Side-chain changes in a nanobody designed against a Corynebacterium helix-turn-helix protein

The target is a helix-turn-helix domain-containing protein from Corynebacterium, and the sequence used may be only one domain of it.

Target sequence: MTDLLTEEELAQELRRSRRTVQRWRLQGKELPCHMKVGNSIFYRRDDVDTWFDEQVKKFREIKYAD

The site spans helices bearing Leu14, Arg23, Trp24, Gln27, Phe52, Gln55, Val56, Lys58 and Phe59, and loops bearing Arg15, Arg16, Lys29, Glu30 and Ile62 through Ala65. The binder is a 113-residue nanobody, numbered sequentially along its chain rather than by an antibody scheme. All structures and binding outcomes here are computed, not measured.

Starting nanobody: QVQLVESGGGLVQPGRSLRLSCAASGYFSSDDIMAWYRQAPGKQRELVASILLDILTRYADSVKGRFTISRDNGKNTVYLQMNSLKPEDTAVYYCNVASNNYWGQGTQVTVSS

Predicted starting complex, target first:
């Protein structure tokens, strides 16, 4: 099965605190798809990688504001 | 949503340095791309530097090697270190996030002998 990441592990990859990632998720920030198992939040490696590639693409395509 | 306050501008001589700060308050948007823009009188606002998280940076060709964008992960603050300033760097500098259409007052940088 696909490797799973905890919320702490995702935060480490984004170089952010766990509290920041938790706040983002609760505020509806665009993040990789997550799964709930009981009270725990998990992310699949494939979903994290896909999400990150999308962020890099958005970054490279950033447009000037008018 | 997100409030952005720029500071650190001023009047400096060519060749000198300034460090601009951008403090973000409110919730942090899902777009973790933050950028510095500048606008000189009568010209269009142009992208100067951008940062994704604290991992990837991009710079306009006119500032490469002189400007460095960085951020303080603990304080939602983005910086622009501007070295070897030139008269053509004179502008109002703004910071923004990709998802926010609100522009603050900016901070004036004037480079003149």
């Amino acid at each position: 099965m696909t490797d799973l990441l905890t919320e702490e592990e995702l935060a480490q990859e984004l170089r952010r605190s766990r509290r920041t990632v938790q706040r983002w998720r609760l505020q509806g920030k665009e993040l990789p798809c997550h799964m709930k198992v009981g009270n725990s939040i998990f992310y699949r490696r494939d979903d994290v990688d896909t999400w990150f590639d999308e962020q890099v693409k958005k970054f490279r395509e950033i447009k000037y504001a008018d | 949503q997100v409030q952005l306050v720029e500071s650190g501008g001023g009047l400096v001589q060519p060749g000198r340095s300034l460090r601009l700060s951008c403090a973000a308050s409110g919730y942090f948007s899902s777009d973790d791309i933050m950028a510095w823009y500048r606008q000189a009188p009568g010209k269009q606002r142009e992208l100067v530097a951008s940062i994704l998280l604290d991992i990837l940076t991009r710079y306009a060709d006119s500032v490469k090697g002189r400007f460095t964008i960085s951020r303080d992960n603990g304080k939602n603050t983005v910086y622009l270190q501007m070295n070897s300033l030139k008269p053509e760097d004179t502008a109002v500098y703004y910071c923004n996030v990709a998802s926010n259409n609100y522009w603050g007052q900016g901070t004036q940088v004037t480079v003149s002998s």

Every change is made in the nanobody, and each design is compared with the working design, the best so far. The starting sequence, which the model cannot place reliably on the target, fills that role at first.

The first design makes Asp32→Tyr in CDR1, where the aspartate has no defined contacts. It comes out far ahead in the prediction and becomes the working design. The tyrosine rests against target Trp24, Glu30 and Trp51 and hydrogen-bonds to the Glu30 backbone. An aromatic ring with a hydroxyl plausibly suits two tryptophans and a nearby glutamate better than a small acid does.

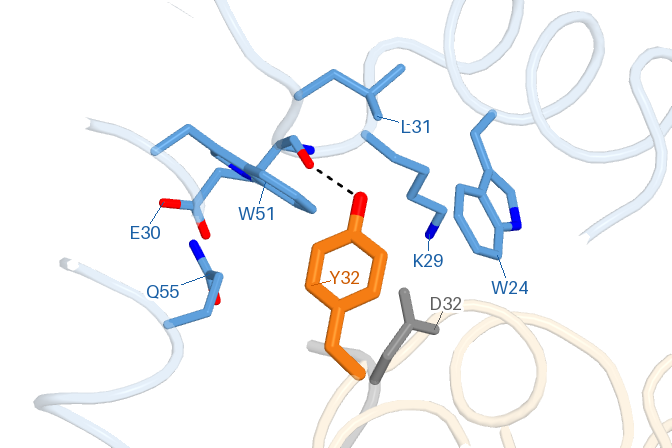
Asp32→Tyr near target Trp24, Glu30 and Trp51, with the old side chain gray, the new one orange and target residues blue. Each close-up shows one of several predicted models, with close polar atoms joined by dashes; the description keeps to bonds found in a majority of the models.

Ile55→Leu alters a CDR2 residue that lies against target Phe52. The design scores level with the working design and is not kept. Leucine retains Phe52 and reaches target Arg15, while binder Asp54 stops packing against that arginine, so the two similar side chains appear interchangeable.

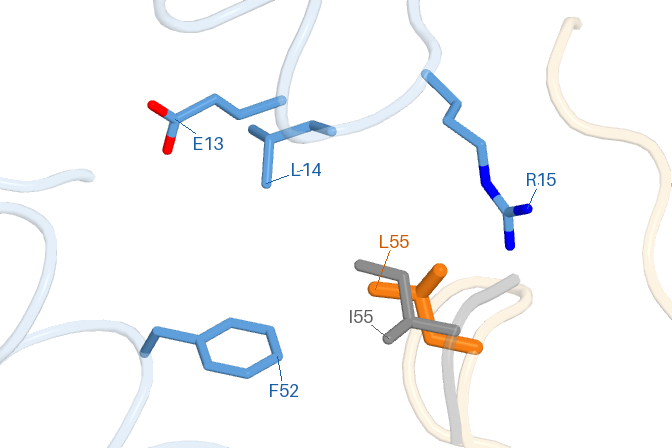
Ile55→Leu beside target Leu14, Arg15 and Phe52.

Next comes Tyr27→Gln + Tyr32→Ile + Leu53→Trp + Asp54→Arg. Tyr27 grazes target Lys29, Tyr32 holds the tryptophan patch, Leu53 brushes target Leu14, Arg16 and Phe52, and Asp54 contacts target Arg15 and forms a salt bridge with Arg16. This is a far poorer predicted binder, with no reliable placement. Removing the ring at 32 and setting an arginine against two target arginines are both plausible causes.

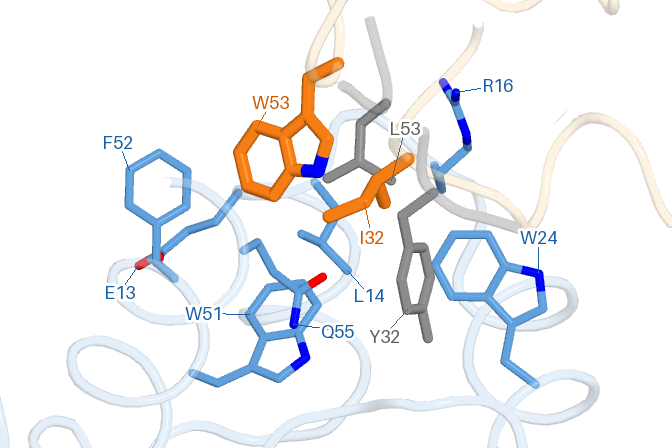
Tyr32→Ile and Leu53→Trp with target Leu14, Arg16, Trp24, Trp51 and Phe52.

In Tyr32→Ile + Ser50→Trp + Leu52→Phe + Ile55→Leu, the changes at 32 and 55 recur. In CDR2, Ser50 hydrogen-bonds to target Tyr64, and Leu52 sits against target Phe52, Gln55, Val56 and Phe59. The design falls far behind in the prediction, and its position on the target is uncertain. Leu55 was tolerated alone, so suspicion falls on the lost tyrosine or on crowding by the larger rings at 50 and 52.

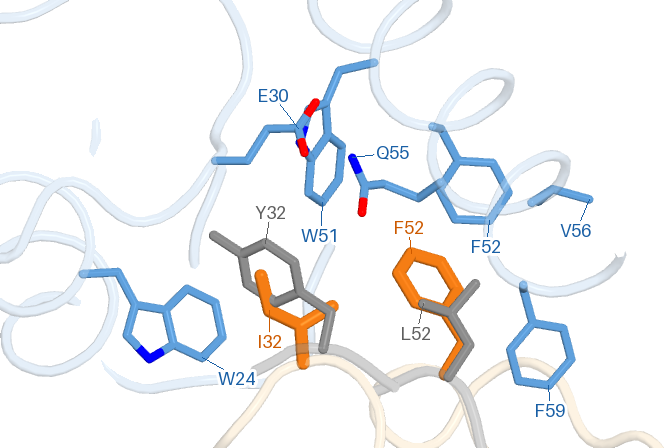
Leu52→Phe and Tyr32→Ile among target Trp24, Trp51, Phe52, Val56 and Phe59.

Phe28→Asp + Ser30→Asp + Asp31→Tyr + Ala98→Pro changes three CDR1 residues and one in CDR3. Of these, only Ser30 reaches the target, touching Lys29 lightly. The result is more likely to bind, by the model, and all four changes are carried forward. Asp28 forms a salt bridge with target Lys29. Asp30 forms one with target Arg23, hydrogen-bonds to Trp24 and makes a backbone hydrogen bond with Lys29. Pro98 meets target Ile62, while Tyr31 finds no lasting partner. Acids facing a basic patch offer a likely explanation, although no change is tested alone.

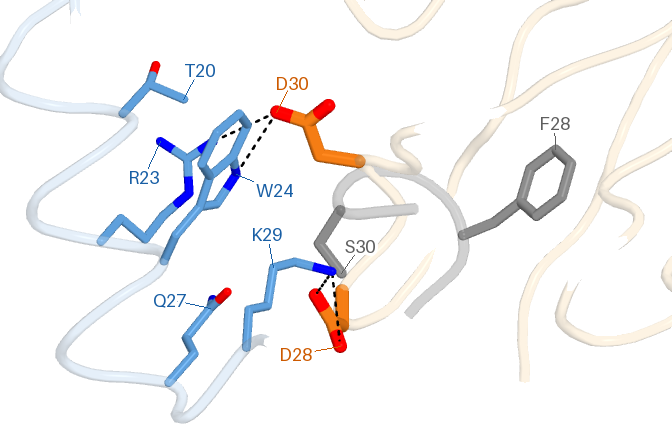
Ser30→Asp and Phe28→Asp near target Arg23, Trp24, Gln27 and Lys29.

Ile51→Gly removes a CDR2 side chain from a residue that only skims target Phe59. The design scores below the working design. Glycine keeps the faint contact, and binder Asp54 loses its packing against target Arg15. The isoleucine may matter mainly as a support for the loop.

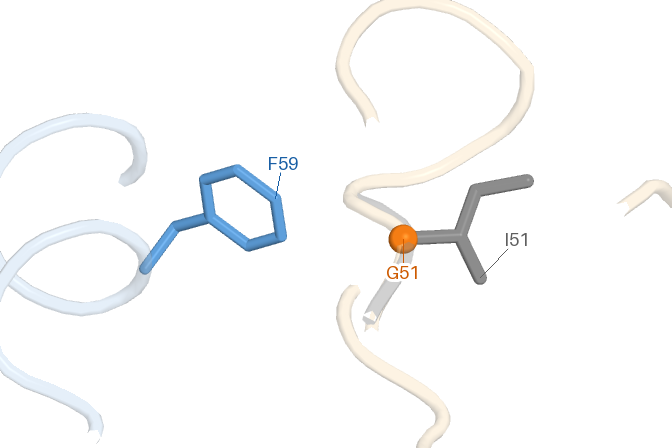
Ile51→Gly next to target Phe59.

Ile55→Leu + Asn100→Asp pairs Ile55, now against target Leu14 and Phe52, with a CDR3 residue that has no persistent contact. Predicted binding is essentially unchanged, and neither change is kept. Leucine adds target Arg15 to its neighbors, and Asp100 finds nothing to pair with.

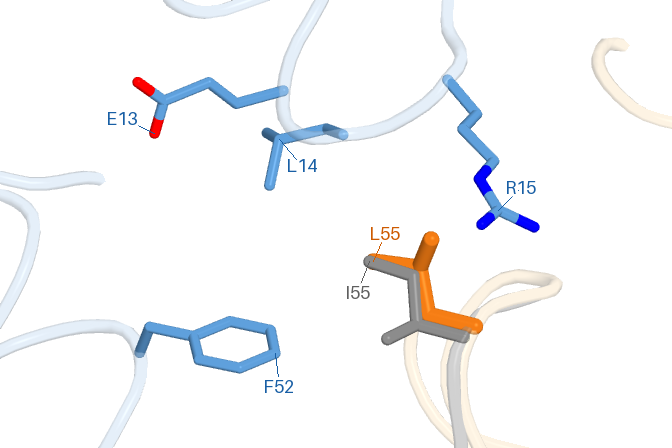
Ile55→Leu with target Glu13, Leu14, Arg15 and Phe52.

Tyr59→Leu + Pro98→Asp replaces a CDR2 tyrosine that brushes target Tyr64 and the proline lying on target Ile62. The model rates this design less likely to bind. Neither new residue holds a contact, and binder Asp30 loses its salt bridge to target Arg23. Binder Ile33 picks up Ile62 and binder Glu46 picks up Tyr64, apparently without making up the loss. An acid is probably a poor partner for Ile62, but either change could be responsible.

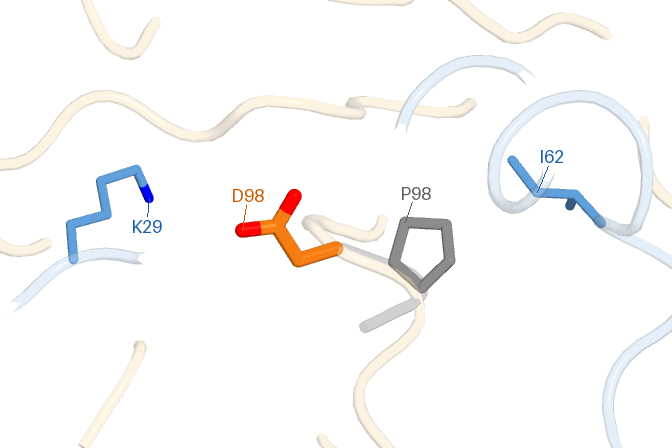
Pro98→Asp near target Lys29 and Ile62.

Asp28→Gly + Tyr32→Asp + Ile33→Leu + Pro98→Leu involves four contact residues. Asp28 pairs with target Lys29, Tyr32 covers the tryptophan patch and target Gln55, Ile33 lies against target Lys58 and Phe59, and Pro98 meets Ile62. The design scores far below the working design, and no dependable complex emerges. Restoring Asp32 undoes the first gain and may be enough to explain this, though the other changes could contribute.

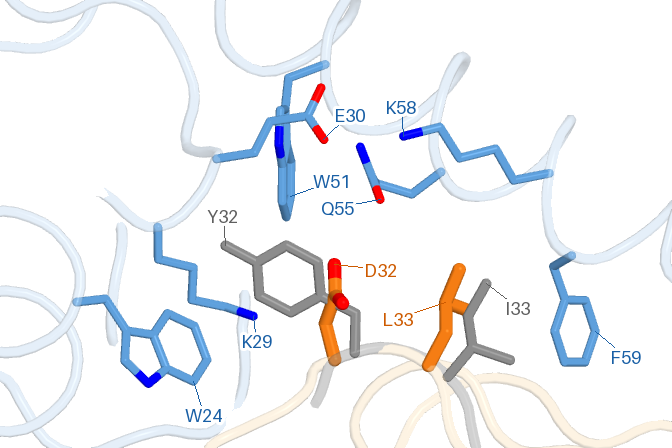
Tyr32→Asp and Ile33→Leu with target Trp24, Glu30, Trp51, Lys58 and Phe59.

Another design combines Asp28→Glu + Leu52→Val + Tyr59→Asn + Pro98→Asp, at residues touching target Lys29, the Phe52 to Phe59 helix face, Tyr64 and Ile62, respectively. It is much less likely to bind, by the model, which cannot settle on a placement. Valine may be too short to cover the helix face, and Asp98 has already appeared in a design that fell behind.

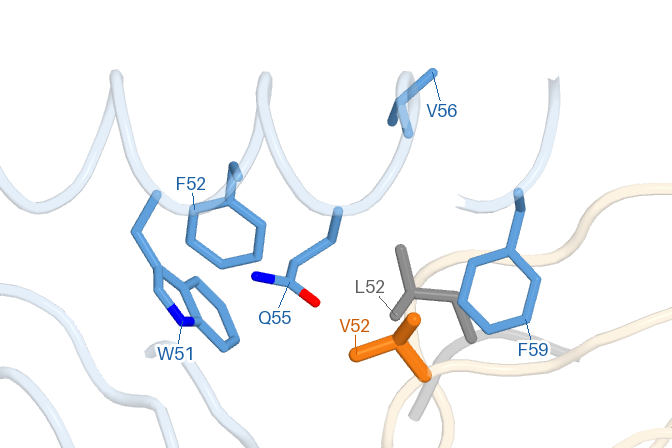
Leu52→Val facing target Phe52, Gln55, Val56 and Phe59.

Ser99→Glu puts a charge on a CDR3 residue with no stable target contact. The prediction hardly moves, and serine stays. Glutamate forms a salt bridge with target Lys58 but also lies close to target Glu30, so attraction and repulsion may cancel.

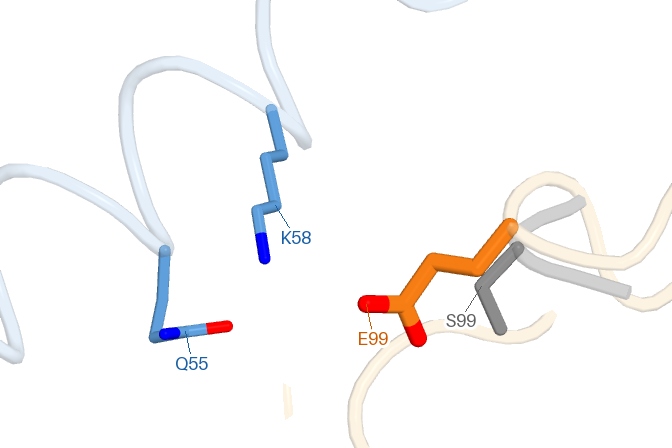
Ser99→Glu near target Gln55 and Lys58.

Tyr27→Ile + Ser29→Ala alters two CDR1 residues, neither in sustained contact with the target. The design is a far better predicted binder and becomes the working design. The new residues make no lasting contact either, but their neighbors rearrange. Asp28 trades target Lys29 for a salt bridge with Arg23 and a hydrogen bond to Gln27, and the backbone hydrogen bond of Asp30 moves from target Lys29 to Arg16. Tyr32 leaves target Trp24, while Tyr31 now lies against Trp24 and Lys29 and hydrogen-bonds to the target Glu30 backbone. The gain seems indirect, perhaps through a better-fitting loop shape, and cannot be assigned to either change alone.

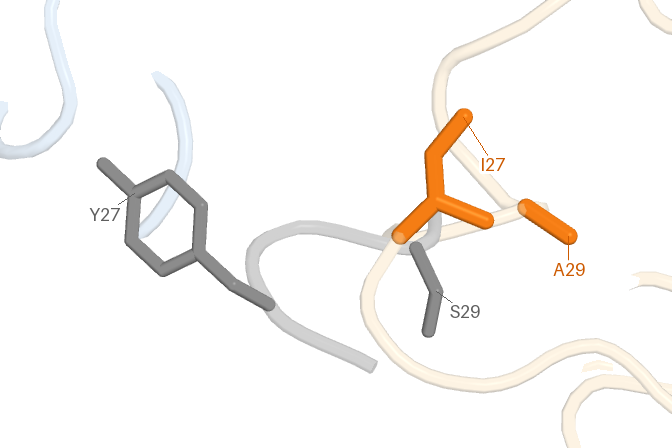
Tyr27→Ile and Ser29→Ala, with the old binder laid onto the new pose and no target residue close enough to draw.

Ile55→Leu is then made in this background, where isoleucine touches target Leu14, Arg15 and Phe52. The two designs score about the same, and isoleucine stays. Leucine gives up Leu14 but keeps the other partners, which appears to be sufficient.

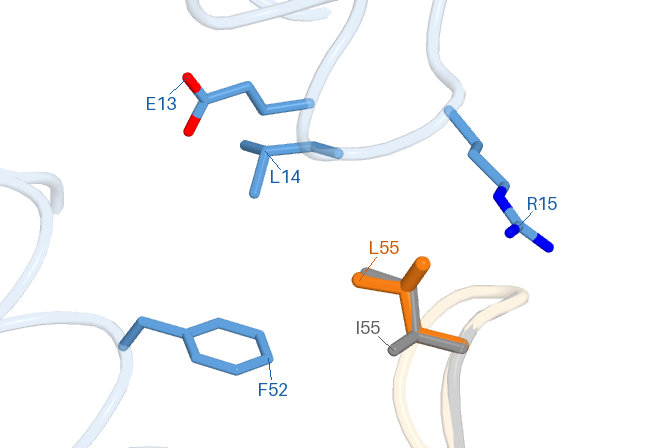
Ile55→Leu near target Leu14, Arg15 and Phe52.

Ile55→Leu + Ser99→Glu changes the same isoleucine together with the still unengaged serine. The design is neither ahead nor behind in the prediction and is set aside. Leucine again loses target Leu14, Glu99 again sits between target Lys58 and Glu30, and binder Asp28 regains target Lys29. Added salt bridges evidently need not improve the prediction.

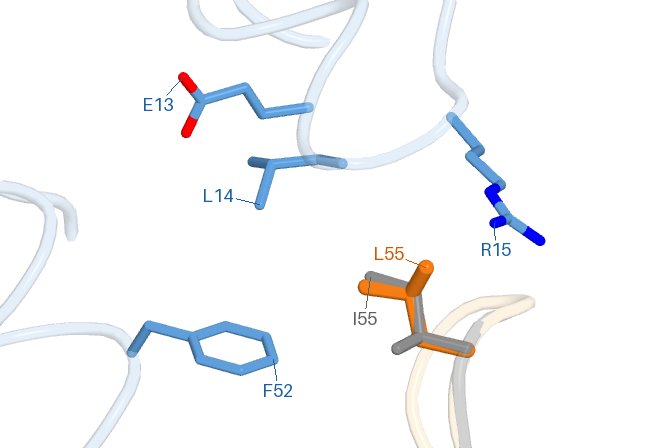
Ile55→Leu alongside target Glu13, Leu14, Arg15 and Phe52.

Ser50→Gly + Asp54→Phe + Thr57→Gln + Arg58→Gly falls entirely in CDR2. Ser50 and Arg58 now rest on target Phe59, which Thr57 grazes. Arg58 also hydrogen-bonds to the target Arg60 backbone, and Asp54 pairs with target Arg16. The design comes out far behind in the prediction. Both glycines keep only slight contact with Phe59, as does Gln57, and Phe54 lies against Arg15 and Arg16 without a salt bridge. Binder Asp30 shifts its salt bridge from target Arg23 to Arg16, and Asp28 loses target Gln27. Thinner cover on Phe59 and the missing acid at 54 are both likely costs.

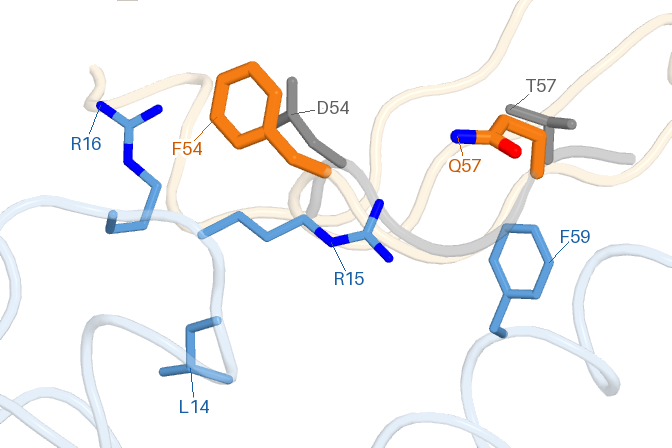
Asp54→Phe and Thr57→Gln with target Leu14, Arg15, Arg16 and Phe59.

In Ile27→Tyr + Tyr31→Phe + Ile55→Leu + Arg58→Glu, Ile27 has no target partner, Tyr31 holds target Trp24, Lys29 and the Glu30 backbone, and Ile55 and Arg58 sit as just described. This design scores far below the working design. Phe31, lacking the hydroxyl, only brushes Lys29, and Tyr32 returns to Trp24 and Glu30. The hydrogen bonds from Asp28 to target Gln27, Asp30 to target Arg16 and framework Tyr37 to target Lys63 disappear. Glu58 gains a salt bridge with target Arg60 but loses the backbone bond. CDR1 seems to slip toward its earlier arrangement, which may account for part of the drop.

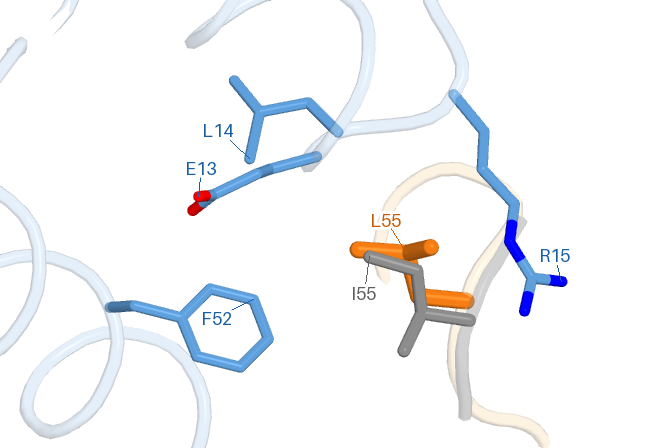
Ile55→Leu shown with target Leu14, Arg15 and Phe52.

Ile27→Tyr + Ile55→Leu + Arg58→Asp + Ser99→Arg revisits the contact-free positions 27 and 99, the isoleucine on target Phe52 and the arginine on target Phe59. It is a poorer predicted binder. Asp58 pairs with target Lys63, and Arg99 pairs with target Glu30 but approaches target Lys58. Tyr27 grazes target Gln27, Tyr32 displaces Tyr31 from target Trp24, and Asp28 and Asp30 again lose their hydrogen bonds to Gln27 and Arg16. The repeated pattern suggests that Tyr27 favors the earlier loop arrangement, although the loss of Arg58 also accompanies both drops.

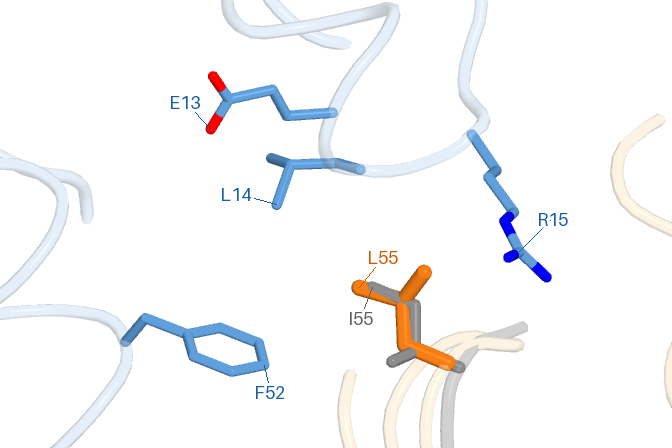
Ile55→Leu in the vicinity of target Glu13, Leu14, Arg15 and Phe52.

The best design overall carries Tyr27→Ile + Phe28→Asp + Ser29→Ala + Ser30→Asp + Asp31→Tyr + Tyr32 in place of aspartate + Ala98→Pro. It is a far better predicted binder than the starting sequence, and its interface is modelled with confidence.

Best design: QVQLVESGGGLVQPGRSLRLSCAASGIDADYYIMAWYRQAPGKQRELVASILLDILTRYADSVKGRFTISRDNGKNTVYLQMNSLKPEDTAVYYCNVPSNNYWGQGTQVTVSS

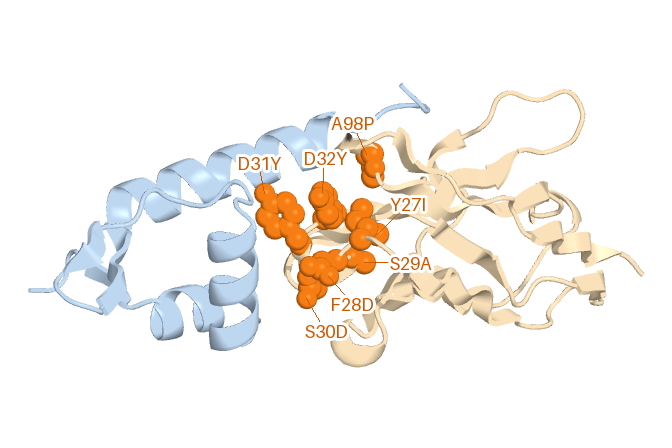
The whole final complex, with the target pale blue, the binder pale orange and side chains that differ from the start as orange spheres.

The predictions favor a binder that brings acids to this target's arginines: Asp28 and Asp30 to Arg23, and Asp54 to Arg16. They favor tyrosines at binder positions 31 and 32, beside target Trp24 and Lys29. Tyr32 is the only gain shown by a single change, though Tyr31 ultimately takes over the Trp24 contact. Ile27 and Ala29 are favored as a pair, probably for loop shape, as is Ile51 on its own.

The target surface around Leu14, Phe52, Val56 and Phe59 is best matched, in the model, by medium aliphatic side chains at binder positions 33, 52, 53, 55 and 56, with isoleucine and leucine equivalent at 55. Binder Arg58 adds cover on Phe59 and a hydrogen bond to the Arg60 backbone. Pro98 and framework Tyr37, Leu47 and Trp103 hold the target's tail from Ile62 to Ala65.

The predictions argue against aspartate at binder position 32 and glycine at 51. Less certainly, because the changes came in groups, they disfavor resizing Leu52, replacing Asp54 or Arg58, restoring Tyr27 and placing an acid at 98. Glutamate at 99, between opposite target charges, brings no predicted benefit.